Designing an antibody Fv against a Nocardiopsis monooxygenase family protein

The target is an antibiotic biosynthesis monooxygenase family protein from Nocardiopsis.

Target sequence: MLTLIITFTVTGDPDAFVEAQSAVIAHASGFPGFGGSQLHRSLTDPNTYVEVVEWADADAHRAAVADPDFRLRLGEMARHVTASSDRFEPIGAH

Starting Fv, with heavy and light chains each numbered sequentially: VH: QVQLVQSGAEVKKPGASVKVSCKASGYTFTSYDINWVRQAPGQGLEWIGWIYPGTGETKYNEKFKGRVTMTRDTSISTAYMELSRLRSDDTAVYYCATAGNIFDPTKGYWGQGTLVTVSS VL: DIQMTQSPSSLSASVGDRVTITCKASQNIALFLAWFQQKPGKAPKALIYSARKLESGVPSRFSGSGSGTDFTLTISSLQPEDFATYYCQQDLKYPYTFGQGTKLEIK

A model of the two together, with the target as the first chain:
Amino acid sequence: MLTLIITFTVTGDPDAFVEAQSAVIAHASGFPGFGGSQLHRSLTDPNTYVEVVEWADADAHRAAVADPDFRLRLGEMARHVTASSDRFEPIGAH
Amino acid sequence: QVQLVQSGAEVKKPGASVKVSCKASGYTFTSYDINWVRQAPGQGLEWIGWIYPGTGETKYNEKFKGRVTMTRDTSISTAYMELSRLRSDDTAVYYCATAGNIFDPTKGYWGQGTLVTVSS
Amino acid sequence: DIQMTQSPSSLSASVGDRVTITCKASQNIALFLAWFQQKPGKAPKALIYSARKLESGVPSRFSGSGSGTDFTLTISSLQPEDFATYYCQQDLKYPYTFGQGTKLEIK
Repeated sequence: MLTLIITFTVTGDPDAFVEAQSAVIAHASGFPGFGGSQLHRSLTDPNTYVEVVEWADADAHRAAVADPDFRLRLGEMARHVTASSDRFEPIGAH
Repeated sequence: QVQLVQSGAEVKKPGASVKVSCKASGYTFTSYDINWVRQAPGQGLEWIGWIYPGTGETKYNEKFKGRVTMTRDTSISTAYMELSRLRSDDTAVYYCATAGNIFDPTKGYWGQGTLVTVSS
Repeated sequence: DIQMTQSPSSLSASVGDRVTITCKASQNIALFLAWFQQKPGKAPKALIYSARKLESGVPSRFSGSGSGTDFTLTISSLQPEDFATYYCQQDLKYPYTFGQGTKLEIK
């Protein structure tokens, strides 16, 4: 299980970002190994969002982000934000 | 320190094949694509394809489909590009390079290049 | 295929000048644009990725801008070591393609 945690800082219209992010996740759900996504908005900074995305493994994630149509969706979303991300593995469950 | 070291220059006749190697060090070889790019003398850059060493998956420029094969040996962190049925217009310097993505800024590091000369 | 058209094809400039090189894509490539520098007899060196992000170890006088189809590489104060050929490349759609290059010469 690979977990991606992505921090977005909106530079344009937040509603346009949320719509574009929804389209990205809809597209991602069609790829083998997609495990779901949850988008969070900061309660203290209305321009900050965090997304937690699950993939079966790093190879499944890499295969999805190599697809040209998915890359176009990611690039369209990226026009509304600056982003940083890191990759995690689960180490605890409650 | 990321480093890509390529095999030495080759002289080939038309109709032959060439296999260029690219040994990687300084990063996790199986986690990043290796791209192959060529440059004919005095010309610009042309993308040949990529290999993902983690799975061995490849993507080739249609221009080279049927003549190019990319492979890797993960035990020695080495990628290979083989071009068959060589012609004089395949004379070029062949480069390997790493690639990243929009949210993972793993850098474009380039090998030193391998000159392949095809002449009768 | 996505064609990448660079302008100008060559230019001459003096040390200290501000230099701008443009790259135009035939289709929307979002931010999937990189800039490379190549000196004679050397491999290309990556300068900019994702249209706007500076590669590690590249001097801050280099910057990239643009998205979609129109992109710009800027050198804010030209140095002697910046005389080279510059290429843009798109990596959104296969085949990945390069611009024809811009040769920057010292005046």

All structures here are computed models, and the binding outcomes are predictions drawn from them, not measurements.

The variant with methionine in place of heavy Tyr52 and tyrosine in place of light Leu92 is predicted to underperform the baseline, which is the starting Fv. In the baseline, Tyr52 in CDR-H2 hydrogen-bonds to target Asp59 and lies against target Arg62, while Leu92 in CDR-L3 rests on target Arg71 and Leu72. The variant cannot be placed reliably on the target, so its contacts are unknown, and either replacement could be responsible.

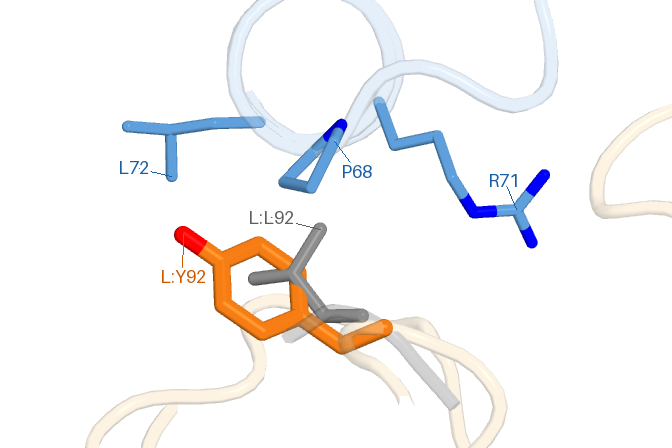
Tyrosine (new, orange) in place of light Leu92 (old, gray), with target Pro68, Arg71 and Leu72 in blue. Throughout, dashed lines are the polar contacts of just the one model drawn; the text counts only contacts that most of the models share.

The next variant has histidine in place of heavy Tyr52, methionine in place of light Lys53 and tryptophan in place of light Leu92. The predicted verdict is a loss. Lys53, in CDR-L2, only grazes target Ala83 in the baseline, whereas the other two residues make substantial contacts. Again no dependable binding arrangement emerges, and the effects cannot be separated.

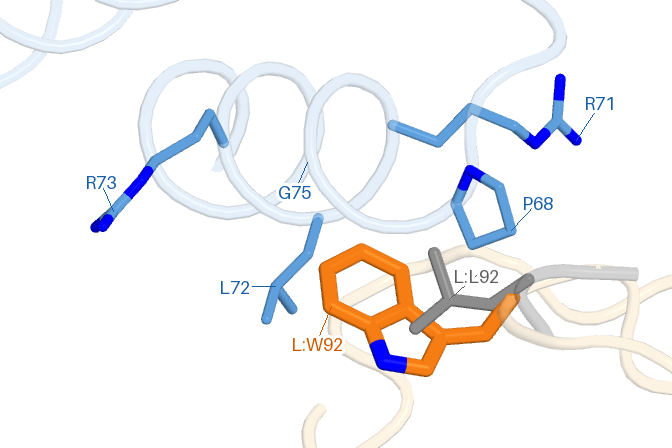
Tryptophan in place of light Leu92, overlaid on the earlier design's pose, near target Pro68, Arg71, Leu72, Arg73 and Gly75.

If we introduce aspartate in place of heavy Asn101 and glycine in place of light Leu92, we can expect looser binding. Asn101, in CDR-H3, just brushes target Val65 and Arg71. Glycine removes the side chain that covers target Leu72 and makes the loop more flexible. That is a plausible cost, but the modelled complex is uncertain and the new charge may also matter.

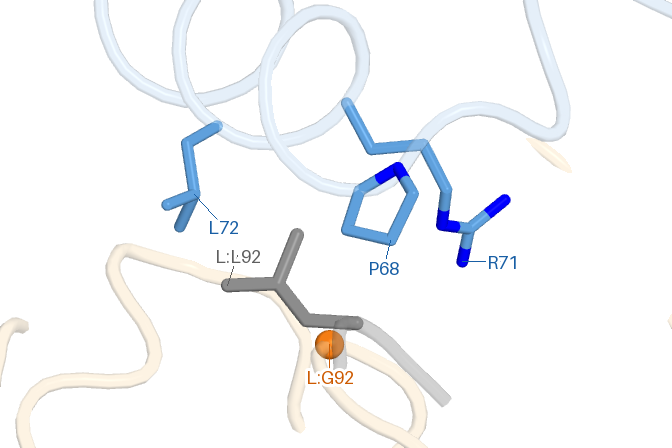
Glycine in place of light Leu92, near target Pro68, Arg71 and Leu72.

With only tyrosine in place of light Leu92, predicted binding falls short of the baseline. This replacement is therefore enough by itself to leave the complex poorly defined. The surface formed by target Arg71 and Leu72 probably suits a compact aliphatic group better than a long, rigid aromatic one.

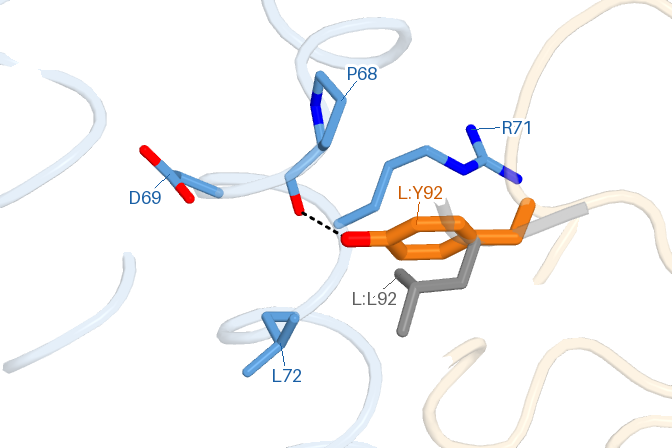
Tyrosine in place of light Leu92, near target Pro68, Asp69, Arg71 and Leu72.

For tyrosine in place of heavy Asp33, the computed verdict is a loss. Asp33, in CDR-H1, forms a salt bridge with target Arg62, and without it the Fv finds no convincing position. A bulky neutral ring cannot supply that charge pairing and may also crowd the arginine.

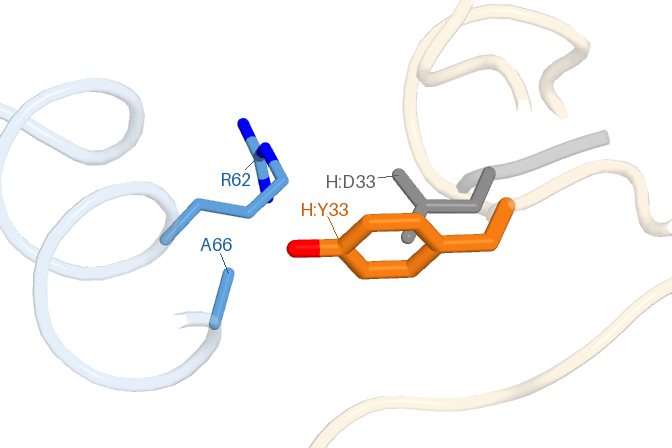
Tyrosine in place of heavy Asp33, near target Arg62 and Ala66.

If we put leucine in place of heavy Ile102, the models show steady binding. This CDR-H3 residue keeps its contact with target Ala78 and adds target Leu74. Elsewhere, light Lys53 gains a hydrogen bond to the backbone of target Ala83, while light Tyr94 loses one to the backbone of target Ala66. These shifts may offset each other, and the baseline keeps isoleucine.

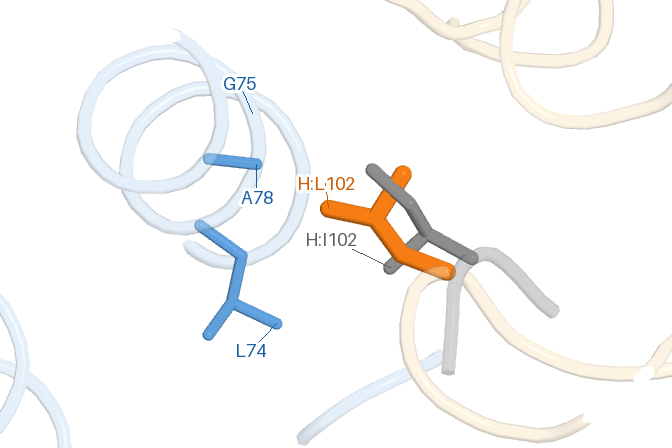
Leucine in place of heavy Ile102, near target Leu74, Gly75 and Ala78.

The variant with phenylalanine in place of heavy Tyr52 is predicted to underperform the baseline. Its placement is unreliable, but the chemistry is informative. Phenylalanine keeps the ring that can lie against target Arg62 and lacks only the hydroxyl, which suggests that the hydrogen bond to target Asp59 matters.

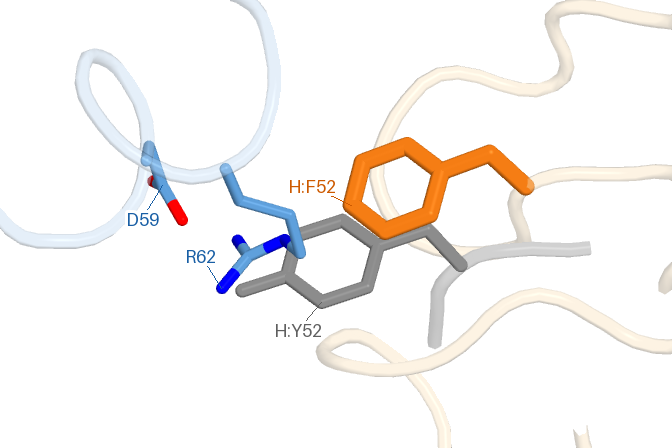
Phenylalanine in place of heavy Tyr52, near target Asp59 and Arg62.

Histidine in place of heavy Tyr52, now on its own, is scored as a predicted loss, also without a settled complex. Histidine can donate a hydrogen bond, but it is shorter than tyrosine. The position seems to need both a ring beside target Arg62 and a donor that reaches target Asp59, a combination that methionine, phenylalanine and histidine all lack.

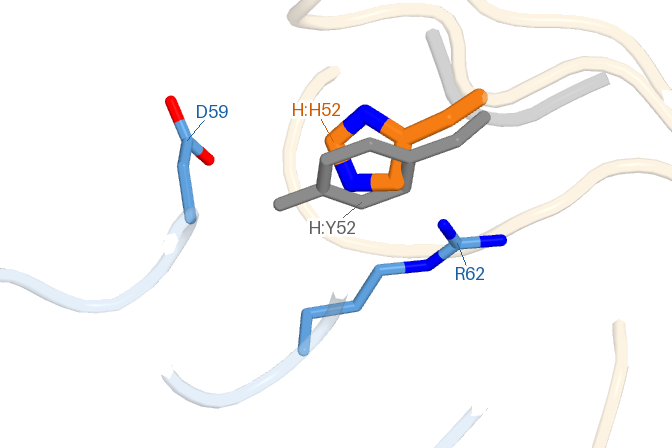
Histidine in place of heavy Tyr52, overlaid on the earlier design's pose, near target Asp59 and Arg62.

If we introduce isoleucine in place of light Leu31, we can expect tighter binding. The contact made by this CDR-L1 residue moves from target Ala78 to target Gly75. Glycine leaves a shallow hollow on a helix, and isoleucine, which branches closer to its backbone, may fit it better. This variant becomes the baseline.

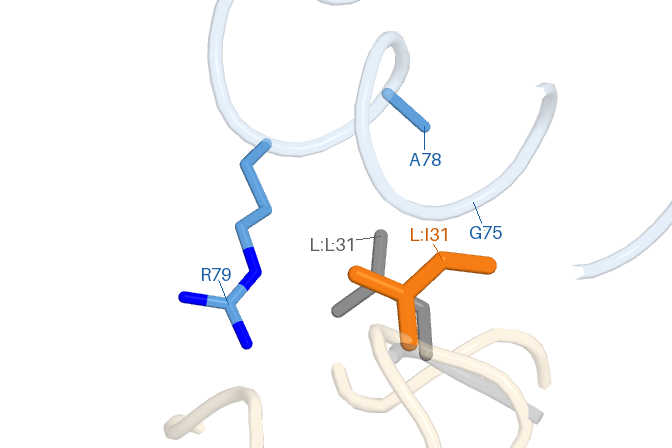
Isoleucine in place of light Leu31, near target Gly75, Ala78 and Arg79.

With tryptophan in place of light Phe32, predicted binding outperforms the baseline by a wide margin. Both rings lie against target Arg71 and Gly75, but tryptophan also hydrogen-bonds to the backbone of Arg71. The indole probably succeeds by offering a broad face to the helix and an NH donor that phenylalanine lacks. Trp32 is carried forward with Ile31.

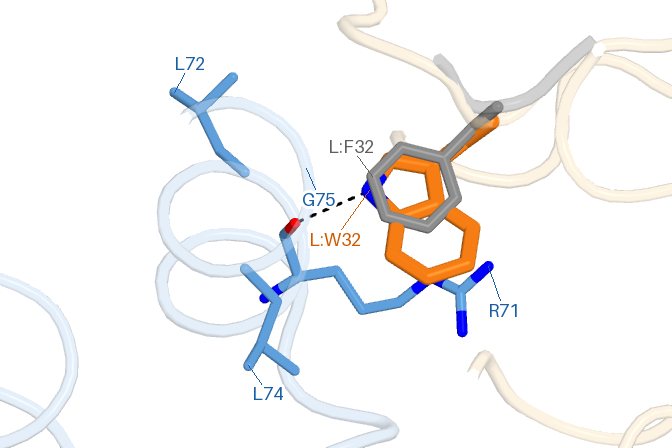
Tryptophan in place of light Phe32, near target Arg71, Leu72, Leu74 and Gly75.

Now take aspartate in place of heavy Ser31, valine in place of light Leu92 and methionine in place of light Lys93. The predicted verdict is a gain. Heavy position 31 has no persistent contact before or after. Val92 preserves the contacts with target Arg71 and Leu72, and Met93 reaches target Pro68 and Leu72, where lysine had no stable hold.

Elsewhere, heavy Phe103 picks up target Leu4 and light Trp32 picks up target Leu74, while heavy Asp104 loses its salt bridge to target Arg87 and light Ile31 slips off Gly75. Better nonpolar coverage around Leu72 may explain the gain, but no single replacement can be credited. All three enter the baseline.

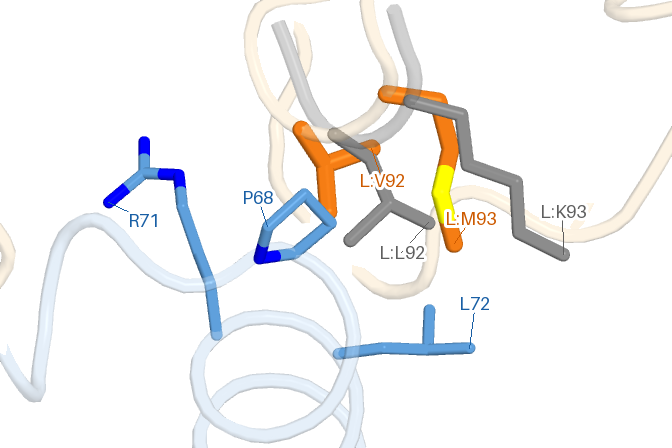
Valine in place of light Leu92 and methionine in place of light Lys93, near target Pro68, Arg71 and Leu72.

If we put glutamine in place of both heavy Ala99 and heavy Asn101, the models show tighter binding. Neither CDR-H3 residue has a lasting contact in the baseline. Gln99 now just reaches target Arg71, Gln101 grazes target Arg62 and Val65, and heavy Phe103 exchanges target Leu4 for Ala83. Such faint contacts do not clearly explain the gain. Both glutamines are kept.

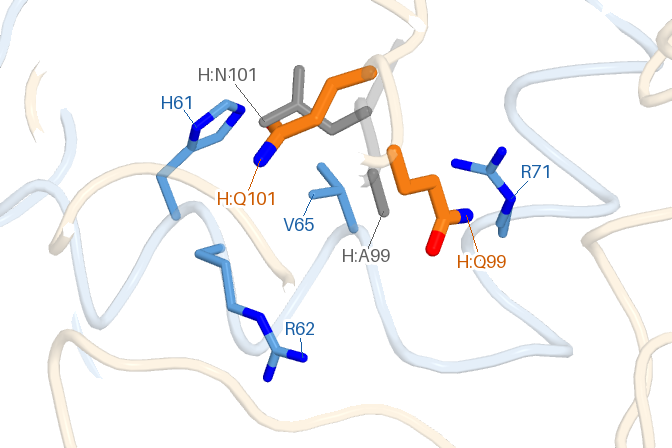
Glutamine in place of heavy Ala99 and Asn101, near target His61, Arg62, Val65 and Arg71.

The variant with aspartate in place of heavy Thr55 and arginine in place of light Tyr94 is predicted to underperform the baseline. Thr55 rests against target Asp59, whereas aspartate makes no lasting contact, perhaps because like charges repel. Tyr94 hydrogen-bonds to the backbone of target Ala66 and covers Pro68, whereas arginine only skims Ala66. Either change could account for the loss.

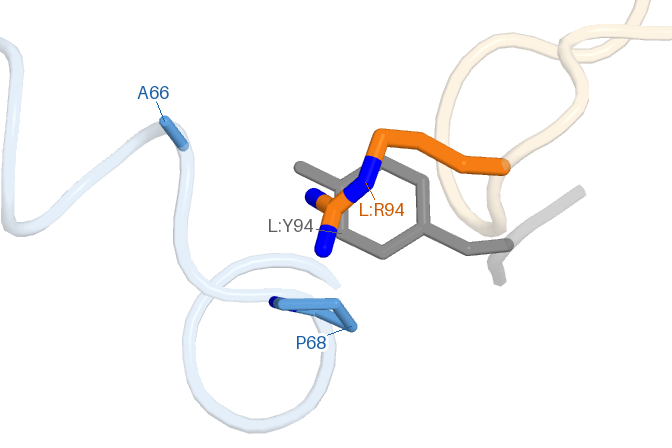
Arginine in place of light Tyr94, near target Ala66 and Pro68.

For leucine back in place of light Ile31, the computed verdict is a loss. In this baseline isoleucine touches target Gly75 and Ala78, while leucine shifts to Ala78 and Arg79. Light Ser67, in the framework, also loses target Arg79, although heavy Phe103 gains target Leu74. The preference for isoleucine thus holds in a second setting, again plausibly through its fit near Gly75.

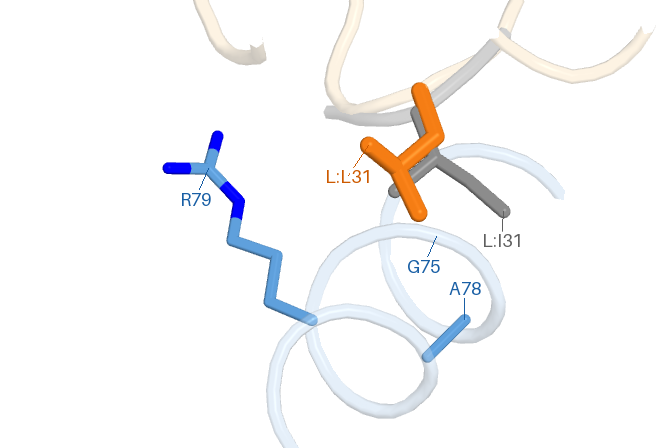
Leucine in place of light Ile31, near target Gly75, Ala78 and Arg79.

If we introduce aspartate in place of heavy Glu57, we can expect steady binding. The shorter acid gives up the salt bridge from CDR-H2 to target Arg62, and heavy Ile102 gains a contact with target Val65. The bridge appears dispensable, perhaps because heavy Asp33 already pairs with that arginine. The baseline retains glutamate.

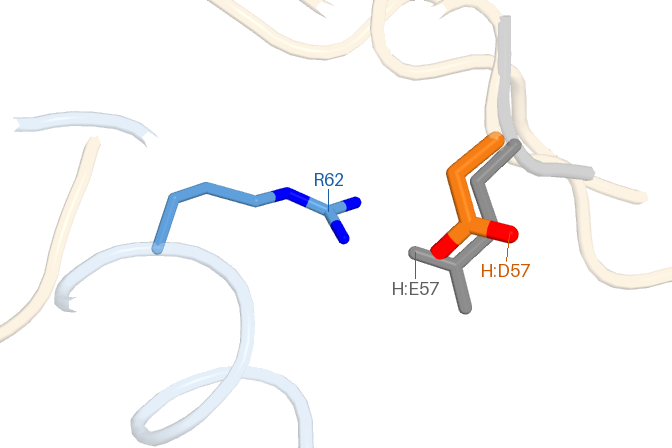
Aspartate in place of heavy Glu57, near target Arg62.

With leucine in place of heavy Ile102 in the current baseline, predicted binding parallels that of the baseline. Isoleucine now sits against target Leu74, while leucine makes only glancing contact with Leu74 and Ala78. This nonpolar patch seems indifferent to the branching of the side chain, and isoleucine stays.

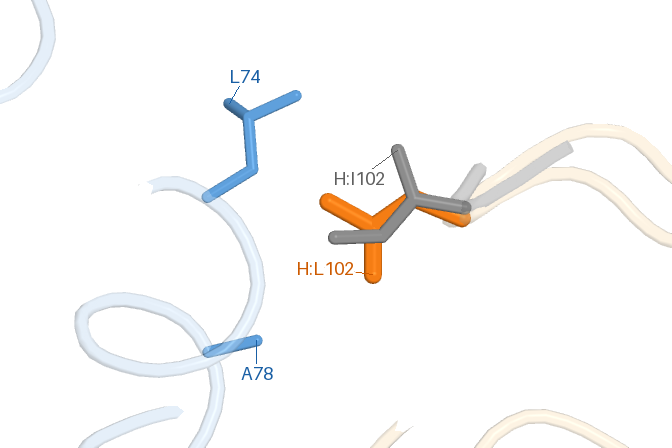
Leucine in place of heavy Ile102, near target Leu74 and Ala78.

Glutamine in place of light Asn28, together with threonine in place of light Tyr94, is scored as a predicted loss. Asn28, in CDR-L1, hydrogen-bonds to target Glu76 and Arg79, but the longer glutamine holds only Glu76. Threonine appears too short to take over tyrosine's contacts with target Ala66 and Pro68, and light Ser67 also leaves Arg79. The loss cannot be assigned to one replacement.

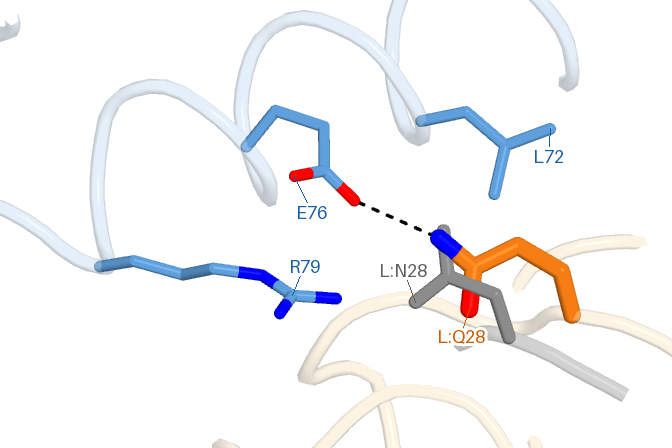
Glutamine in place of light Asn28, near target Leu72, Glu76 and Arg79.

If we put aspartate in place of heavy Glu57, phenylalanine in place of heavy Thr106 and threonine in place of light Asp91, the models show steady binding. Position 57 again loses its bridge to target Arg62, and position 106 makes no lasting contact either way. Thr91 keeps a backbone hydrogen bond with target Arg71 and exchanges the salt bridge to it for another hydrogen bond, while heavy Phe103 gains target Phe8. A neutral polar partner may suffice for Arg71, though the other changes could mask a cost. None of the three is kept.

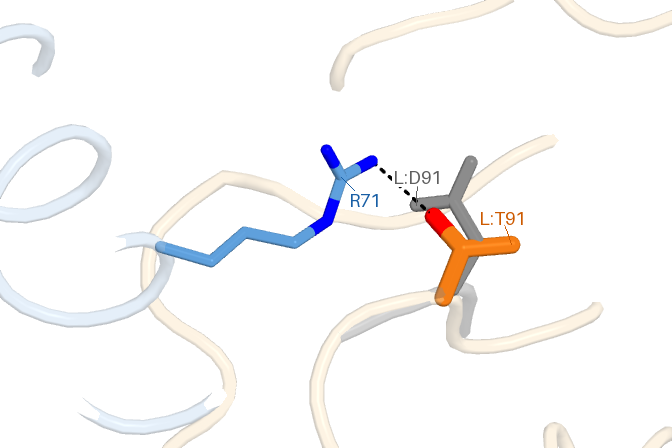
Threonine in place of light Asp91, near target Arg71.

The best design carries heavy Asp31, Gln99 and Gln101 with light Ile31, Trp32, Val92 and Met93. It is predicted to bind far better than the starting Fv, and its interface is modelled with confidence.

Its sequence is: VH: QVQLVQSGAEVKKPGASVKVSCKASGYTFTDYDINWVRQAPGQGLEWIGWIYPGTGETKYNEKFKGRVTMTRDTSISTAYMELSRLRSDDTAVYYCATQGQIFDPTKGYWGQGTLVTVSS VL: DIQMTQSPSSLSASVGDRVTITCKASQNIAIWLAWFQQKPGKAPKALIYSARKLESGVPSRFSGSGSGTDFTLTISSLQPEDFATYYCQQDVMYPYTFGQGTKLEIK

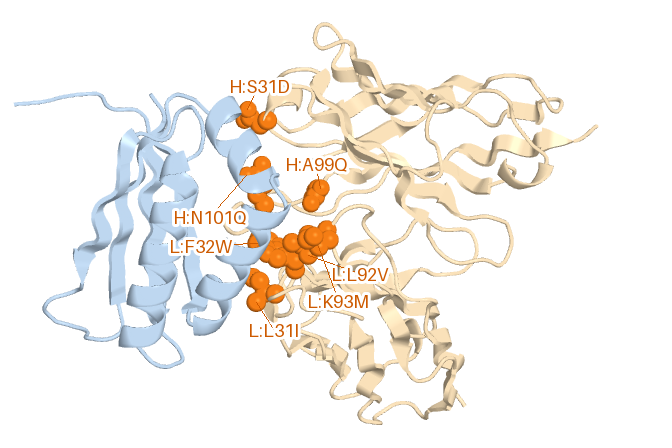
The final complex, with the target in pale blue, the binder in pale orange and the side chains that differ from the start as orange spheres.

The predictions favor a binder that grips the target's helical surface around Arg62 and from Arg71 to Gly75. At target Asp59 and Arg62, they favor an acid at heavy 33 and a tyrosine with its hydroxyl at heavy 52, with heavy Trp50 lying alongside the arginine. The salt bridge from heavy 57 appears optional. Heavy 102 accepts isoleucine or leucine near target Leu74, and heavy Phe103 supplies an aromatic contact with the strand residues Ile6 and Ala83.

On the light chain, the clearest preferences are tryptophan at 32, which covers target Arg71 and Gly75 while bonding to the backbone, and isoleucine at 31 over Gly75 and Ala78. Target Arg71 and Leu72 suit a polar partner at light 91 and a compact aliphatic residue at light 92. Light Asn28, facing target Glu76 and Arg79, and light Tyr94, facing Ala66 and Pro68, are worth keeping, although they are tested only alongside other replacements. The predictions disfavor tyrosine at heavy 33 or light 92, phenylalanine or histidine at heavy 52, and leucine at light 31. Less certainly, they also argue against tryptophan or glycine at light 92 and an acid at heavy 55 facing target Asp59.